# Antibody mutations against a DUF5678 domain-containing protein

The target is a DUF5678 domain-containing protein from Candidatus Dojkabacteria: MYHAIILENSLTDPDSFLEEYVPFAIKHLTDSGWIVQGVEVKDSEIDAFTAALQEQMQQGPWYNHMYNESGELTIVFKDRIYRVETPDDIMPVWEYAKELNIPEEQLQFEPASFEEEEEFFTNGSAD

Starting antibody Fv, each chain numbered sequentially: VH: QVQLVQSGAEVKKPGASVKVSCKASGYTFTSHNIHWVRQAPGQGLEWMGEINVRKDKTNYNEKFKSRVTMTRDTSTSTVYMELSSLRSEDTAVYYCARTQKLWKFDLWGQGTTVTVSS VL: DIQMTQSPSSLSASVGDRVTITCRASQGVAIFLAWYQQKPGKAPKLLIYSASKLHTGVPSRFSGSGSGTDFTFTISSLQPEDIATYYCQQTFTSHQTFGQGTKLEIK

Folding the sequences together gives this model.
């Protein structure tokens, strides 16, 4: 089972793309007005989901991410996908994000595990 | 209750080996890596290595690589660290710690004191 | 290996003081830096991760900042229970390393 953390503002048509999913959590970022949704994706569907997600992403300084029960982290940019299993895998992601001018504070990839979800989403605003 | 419980104190002679256990409870054992960190008396923290519990893969600090072995038993939710060819400099408290991904050691065992003396 | 250097190695401060500890990495570690508190005879306790994020249950008087090579840990108003040794840790590489520690005493 995968959990995908989707920033609605990164997608060209978030309502259409997310229509078939019931989010397990939603966080409204009050400072920006951005909306982050957590959605659950079966292992058998993750490759198709990831490809569709990347296709729906806008060009620009955007990423979305997902993780599974084994702690594998996947980071999806419009033009690149990175898999992060160890700390050494992070450097290429950081370098590419700098090329996109993504602010450093957005490169924390939170939540990055099932345990982190409760803290991340329970500290959120009402939607 | 989420916890890591380590085996008791050990007294060893130079040249012997020690095997310290770390039993996990209250979480899915195979969803996290376990790291080993030691602390000599009056000194700081020294990372010894890690084991990926799910994949049964290890990564050791080069300083210890020839003498350390980390293993796990998924049936008992236990990780082991064995250090061989002990020297007096190996006298320390040995901690196991769980990492949540790449960012933090959020759960630590209580520590196991190993004393190496002639 | 990435060496982590803390300053100062020890300090003494009064209750209510603002305390600042620094940590310098020998090469860039982005934001992958954690801070731990260790009391005598106890295991380390996580306070801060990702340079600036408070771990669950940690009082808001603790904070962290920085990125790259230079990091700062701050206690905004020192409390008696904050007597401890504090360690930074880089988590950027698989071979993780700790600072040498900063012993904090209250006077």
């Amino acid at each position: 089972m995968y959990h995908a953390i989707i920033l609605e503002n990164s997608l060209t048509d978030p309502d259409s793309f997310l229509e078939e999913y019931v989010p397990f959590a939603i966080k409204h970022l009050t400072d920006s007005g951005w909306i982050v949704q957590g959605v659950e994706v079966k292992d058998s569907e993750i490759d198709a989901f990831t490809a569709a997600l990347q296709e729906q992403m806008q060009q620009g300084p955007w990423y979305n991410h997902m993780y599974n029960e084994s702690g594998e982290l996947t980071i999806v940019f419009k033009d690149r996908i990175y898999r992060v299993e160890t700390p050494d895998d992070i450097m290429p992601v950081w370098e590419y994000a700098k090329e996109l001018n993504i602010p450093e504070e957005q490169l924390q990839f939170e939540p990055a595990s099932f345990e982190e979800e409760e803290e991340f989403f329970t500290n959120g605003s009402a939607d | 209750q989420v916890q890591l419980v380590q085996s008791g104190a050990e007294v060893k002679k130079p040249g012997a080996s020690v095997k310290v256990s770390c039993k996990a409870s209250g979480y899915t054992f195979t969803s996290h890596n376990i790291h080993w960190v030691r602390q000599a008396p009056g000194q700081g923290l020294e990372w010894m290595g890690e084991i990926n519990v799910r994949k049964d893969k290890t990564n050791y600090n080069e300083k210890f690589k020839s003498r350390v072995t980390m293993t796990r038993d998924t049936s008992t939710s236990t990780v082991y660290m064995e250090l061989s060819s002990l020297r007096s400099e190996d006298t320390a408290v040995y901690y196991c710690a769980r990492t949540q991904k790449l960012w933090k050691f959020d759960l630590w065992g209580q520590g196991t004191t190993v004393t190496v003396s002639s | 290996d990435i060496q982590m250097t803390q300053s100062p190695s020890s300090l003494s401060a009064s209750v209510g003081d603002r305390v600042t500890i620094t940590c310098r990495a020998s090469q860039g570690v982005a934001i992958f830096l954690a801070w731990y508190q260790q009391k005598p005879g106890k295991a380390p306790k996580l306070l801060i991760y990702s340079a600036s994020k408070l771990h669950t249950g940690v009082p808001s008087r603790f904070s962290g900042s920085g990125s790259g090579t230079d990091f700062t840990f701050t206690i905004s108003s020192l409390q008696p229970e904050d007597i401890a040794t504090y360690y930074c840790q880089q988590t950027f590489t698989s071979h993780q390393t700790f600072g040498q520690g900063t012993k904090l005493e209250i006077k």

All structures and binding effects here are model predictions, and experiments might show otherwise.

## 1. Light-chain 92

The first candidate changes light-chain F to L at position 92, where the ring packs against target I90 and M91. Set against the starting design, our initial reference, it shows a predicted loss in affinity. No reliable binding pose emerges; the smaller leucine may cover this hydrophobic patch less well.

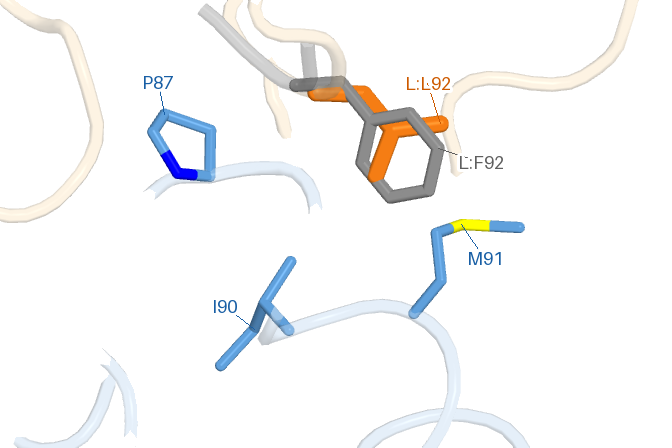
Light-chain F to L at position 92 beside target P87, I90 and M91, with the old side chain gray, the new orange and target residues blue. Dashes in these pictures mark polar contacts in a single prediction; the text counts only contacts that most of the models share.

## 2. Heavy-chain 54 and 55, light-chain 94

Heavy-chain R to K at position 54 and K to Y at position 55 accompany light-chain S to N at position 94. The originals respectively touch target S70, form a salt bridge with E85 and hydrogen-bond to D88. What this produces is weaker predicted binding. The pose is uncertain, and the polar contacts may have suffered, but no mutation can be singled out.

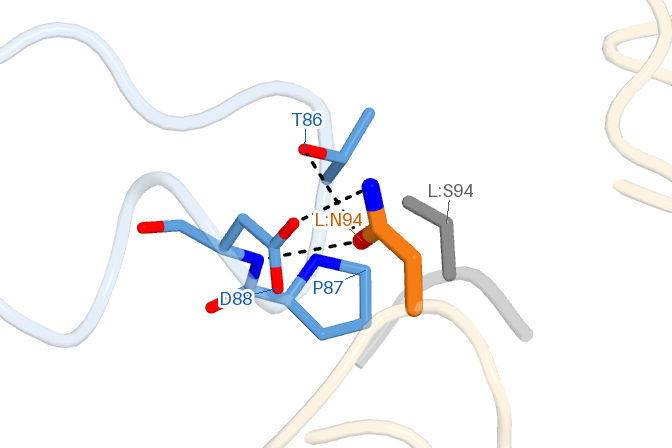
Light-chain S to N at position 94, near target T86, P87 and D88.

## 3. Heavy-chain 101, light-chain 32 and 93

This candidate combines heavy-chain K to A at position 101 with light-chain F to Y at position 32 and T to S at position 93. The lysine touches target G71 and A112, the phenylalanine contacts I90, and the threonine grazes P87 and D88. So, candidate versus reference: the candidate is predicted to bind tighter, and all three mutations carry forward.

Light-chain Y32 keeps I90, adds W94 and hydrogen-bonds to the target's L107 backbone, while F92 loses I90. Heavy-chain A101 retains only A112, and W103 shifts from target F109 toward V84, T86 and P87. The tyrosine's hydroxyl or this repacking could explain the gain.

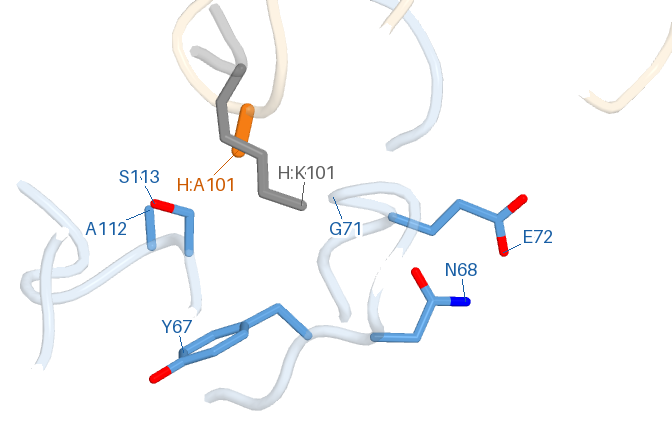
Heavy-chain K to A at position 101, near target G71, A112 and S113.

## 4. Heavy-chain 30 and 55, light-chain 94

Heavy-chain T to P at position 30 and K to S at position 55 join light-chain S to Y at position 94. The threonine skims target S70, the lysine now pairs with E72 and E85, and the serine bonds to D88. Engineered into the reference, these greatly loosen predicted binding. No dependable pose forms, plausibly because the salt bridges go or tyrosine crowds D88.

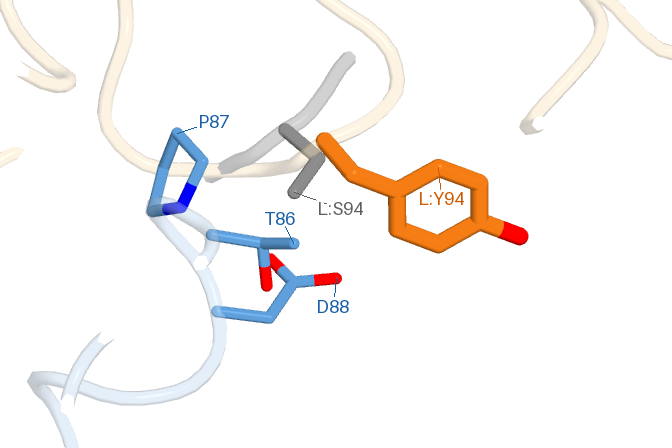
Light-chain S to Y at position 94, near target T86, P87 and D88.

## 5. Heavy-chain 30 and 102

The heavy-chain mutations are T to I at position 30, at the fringe of target S70, and L to D at position 102, which rests against A112. This variant shows a large predicted loss in affinity. Its placement is unresolved, but I suspect repulsion between aspartate and nearby target E116.

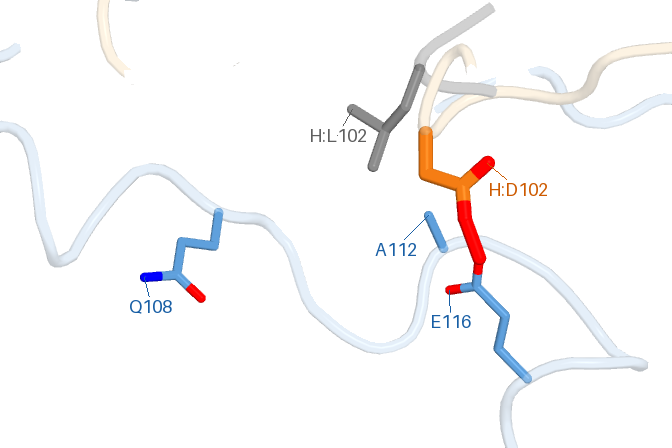
Heavy-chain L to D at position 102, near target Q108, A112 and E116.

## 6. Heavy-chain 102, light-chain 92

Heavy-chain L to H at position 102 comes with light-chain F to L at position 92. The old residues touch target A112 and M91, respectively. The pair produces tighter predicted binding and enters the reference.

Heavy-chain H102 hydrogen-bonds to target E116, and light-chain L92 keeps M91, although the bonds to target L107 and E104 disappear. Histidine plausibly suits the acidic surroundings. Leucine, unfavorable in candidate 1, may be tolerated now that position 92 no longer covers I90.

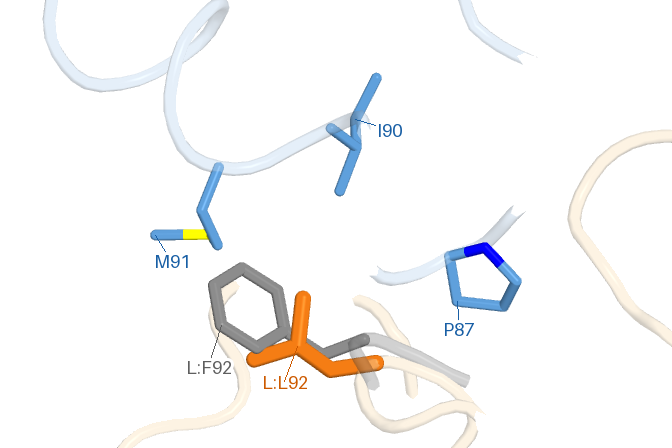
Light-chain F to L at position 92, near target P87, I90 and M91.

## 7. Heavy-chain 101, light-chain 49

Next are heavy-chain A to D at position 101, against target A112, and light-chain Y to H at position 49, a framework residue bonded to E110. Of candidate and reference, the candidate is predicted to bind more weakly.

The aspartate sits close to target E115 and E116, the histidine loses the E110 bond, and heavy-chain R98 loses its salt bridge to E115. Charge repulsion and the missing bonds probably both matter.

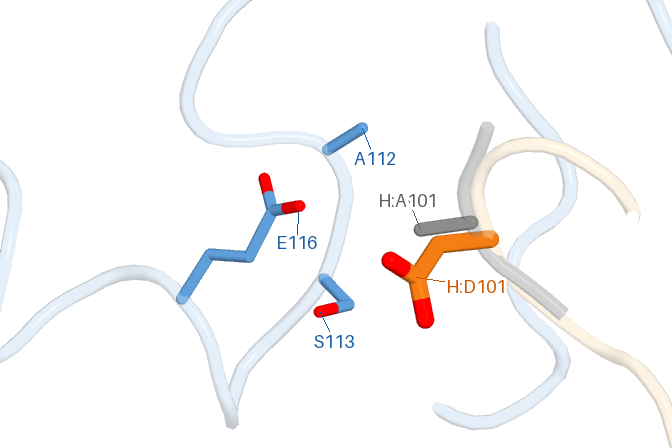
Heavy-chain A to D at position 101, near target A112, S113 and E116.

## 8. Light-chain 32 and 49

Two light-chain tyrosines change: Y to K at position 32 and Y to I at position 49. The first packs against target I90 and W94, also hydrogen-bonding to W94; the second bonds to E110. These mutations sharply loosen predicted binding. The model finds no convincing pose, perhaps because lysine suits hydrophobic packing poorly and isoleucine lacks a hydroxyl.

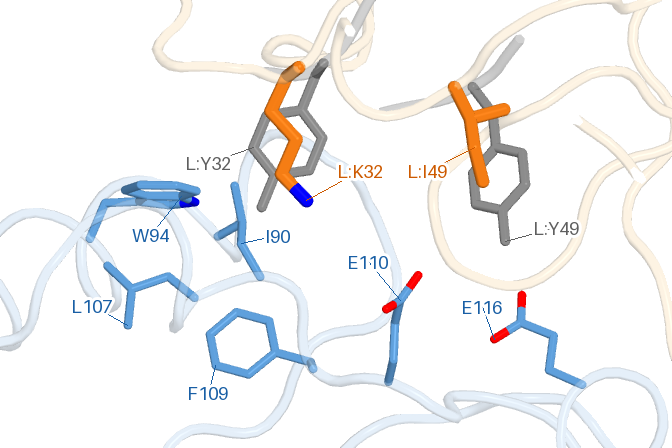
Light-chain Y to K at position 32 and Y to I at position 49, near target I90, W94 and E110.

## 9. Heavy-chain 31 and 102

Heavy-chain S to T at position 31, brushing target E69 and S70, accompanies H to T at position 102, which bonds to E116. Against the target, this variant shows a large predicted affinity loss.

Heavy-chain T31 contacts E69, but T102 hardly reaches E116, R98 loses E115, and Q100 leaves S70 and G71. Threonine at 102 may be too short to anchor the loop.

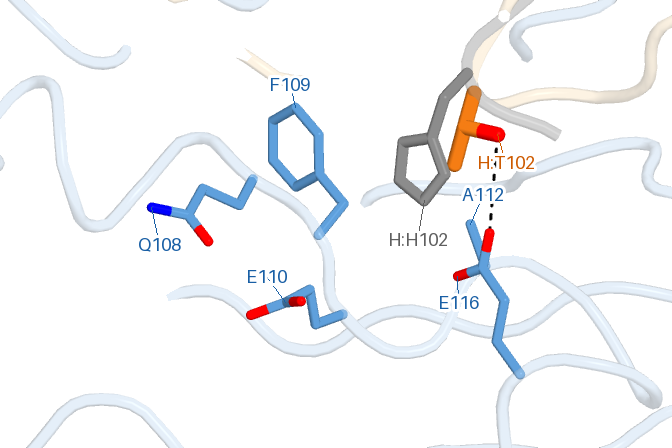
Heavy-chain H to T at position 102, near target A112 and E116.

## 10. Heavy-chain 31, light-chain 93

Heavy-chain S to N at position 31 joins light-chain S to I at position 93. The serines lightly touch target E69 and S70, and P87 and D88, respectively. What results is much weaker predicted binding.

The asparagine packs against E69, the isoleucine stays peripheral, and heavy-chain R54 loses its salt bridge to target E72. With new hydrogen bonds appearing elsewhere, the contacts hardly explain so large a drop.

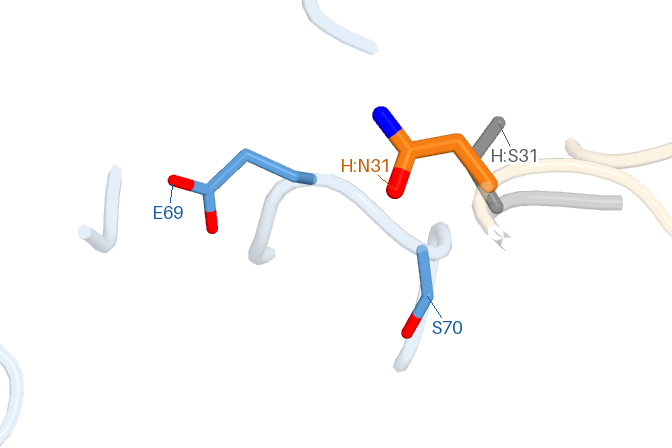
Heavy-chain S to N at position 31, near target E69 and S70.

## 11. Heavy-chain 31

Here heavy-chain S to N at position 31, beside target E69 and S70, stands alone. So, candidate versus reference: predicted binding is about the same, and serine stays. The E69 contact and lost E72 bridge recur, which implicates light-chain I93, alone or in combination, in candidate 10.

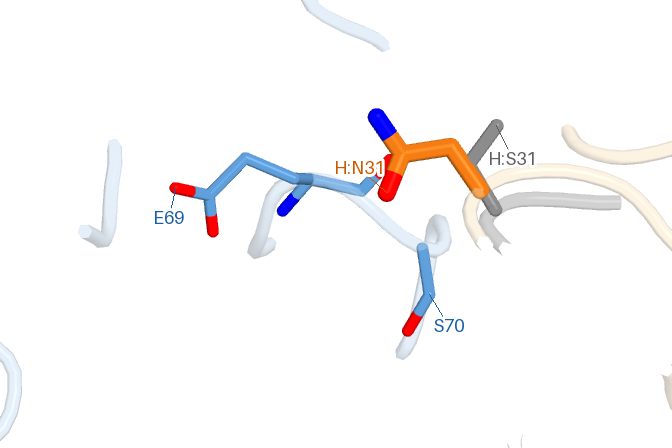
Heavy-chain S to N at position 31, alongside target E69 and S70.

## 12. Light-chain 30

The mutation is light-chain A to L at position 30, where alanine touches target W94. Built into the reference, it tightens predicted binding and is kept. Leucine reaches M91 as well as W94, likely burying more of that helix's hydrophobic face.

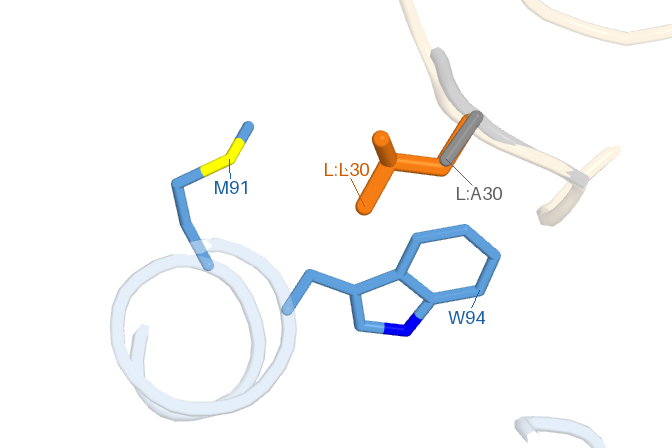
Light-chain A to L at position 30, near target M91 and W94.

## 13. Light-chain 53 and 91

Light-chain K to R at position 53 accompanies T to V at position 91. The lysine touches target Q108 and pairs with E110; the threonine grazes P87. This variant shows essentially no predicted change in affinity and is not adopted. Arginine preserves the salt bridge and valine stays marginal, suggesting both are conservative swaps.

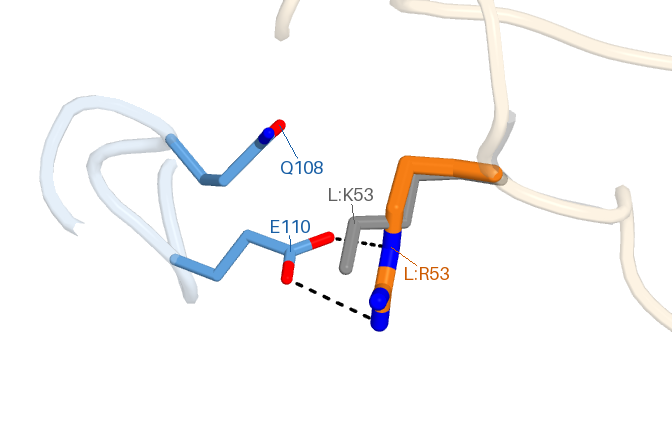
Light-chain K to R at position 53, near target Q108 and E110.

## 14. Heavy-chain 53 and 100, light-chain 93

Heavy-chain V to P at position 53 and Q to S at position 100 join light-chain S to T at position 93. The valine has no stable contact, the glutamine bonds to target E69's backbone and touches S70 and G71, and the serine skims P87 and D88. They produce far weaker predicted binding.

Heavy-chain S100 loses the glutamine's contacts, though S31 picks up the backbone bond. The shorter reach may be responsible, but proline could also distort its loop.

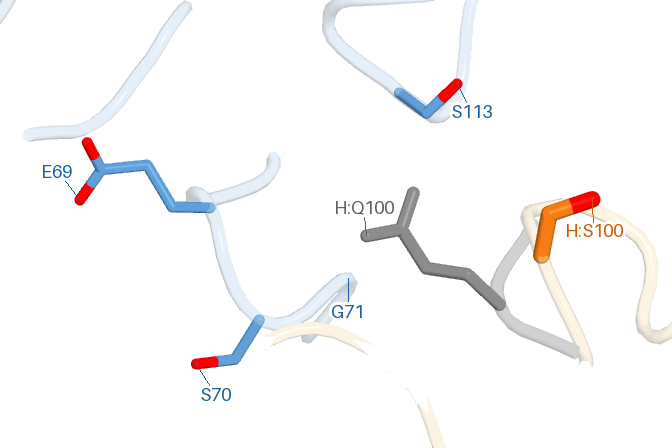
Heavy-chain Q to S at position 100, near target E69, S70 and G71.

## What this target wants

The best design is candidate 12: VH: QVQLVQSGAEVKKPGASVKVSCKASGYTFTSHNIHWVRQAPGQGLEWMGEINVRKDKTNYNEKFKSRVTMTRDTSTSTVYMELSSLRSEDTAVYYCARTQAHWKFDLWGQGTTVTVSS VL: DIQMTQSPSSLSASVGDRVTITCRASQGVLIYLAWYQQKPGKAPKLLIYSASKLHTGVPSRFSGSGSGTDFTFTISSLQPEDIATYYCQQTLSSHQTFGQGTKLEIK

It carries heavy-chain A101 and H102 with light-chain L30, Y32, L92 and S93. It is predicted to bind far better than the start, with moderate confidence in the interface.

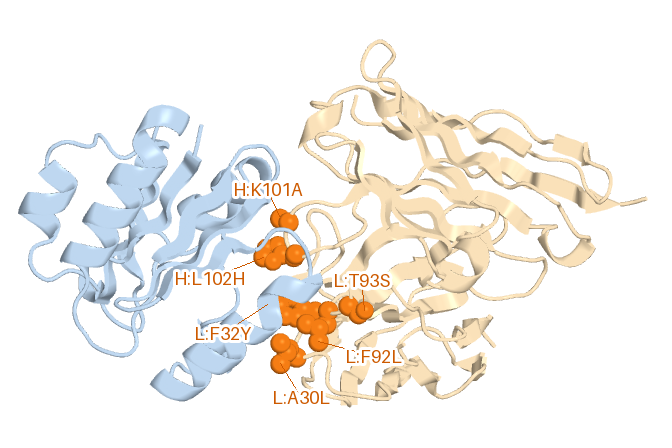
The final complex, with the target pale blue, the binder pale orange and side chains differing from the start as orange spheres.

The predictions favor hydrophobic coverage of target I90, M91 and W94, using leucine at light-chain 30, tyrosine at light-chain 32 and the neighboring heavy-chain W103. Only the leucine's benefit is shown in isolation.

Around that patch, they favor positive or hydrogen-bonding partners for the target's acids: heavy-chain R54 and K55 at E72 and E85, R98 at E115, and H102 and K104 at E116, plus light-chain lysine or arginine at 53 for E110 and S94 for D88. Heavy-chain Q100 and a small A101 also look worth keeping.

Judging from combined mutations, the predictions disfavor aspartate at heavy-chain 101 or 102, threonine at 102, isoleucine at light-chain 93, and removing heavy-chain K55 or the light-chain tyrosines at 32 and 49.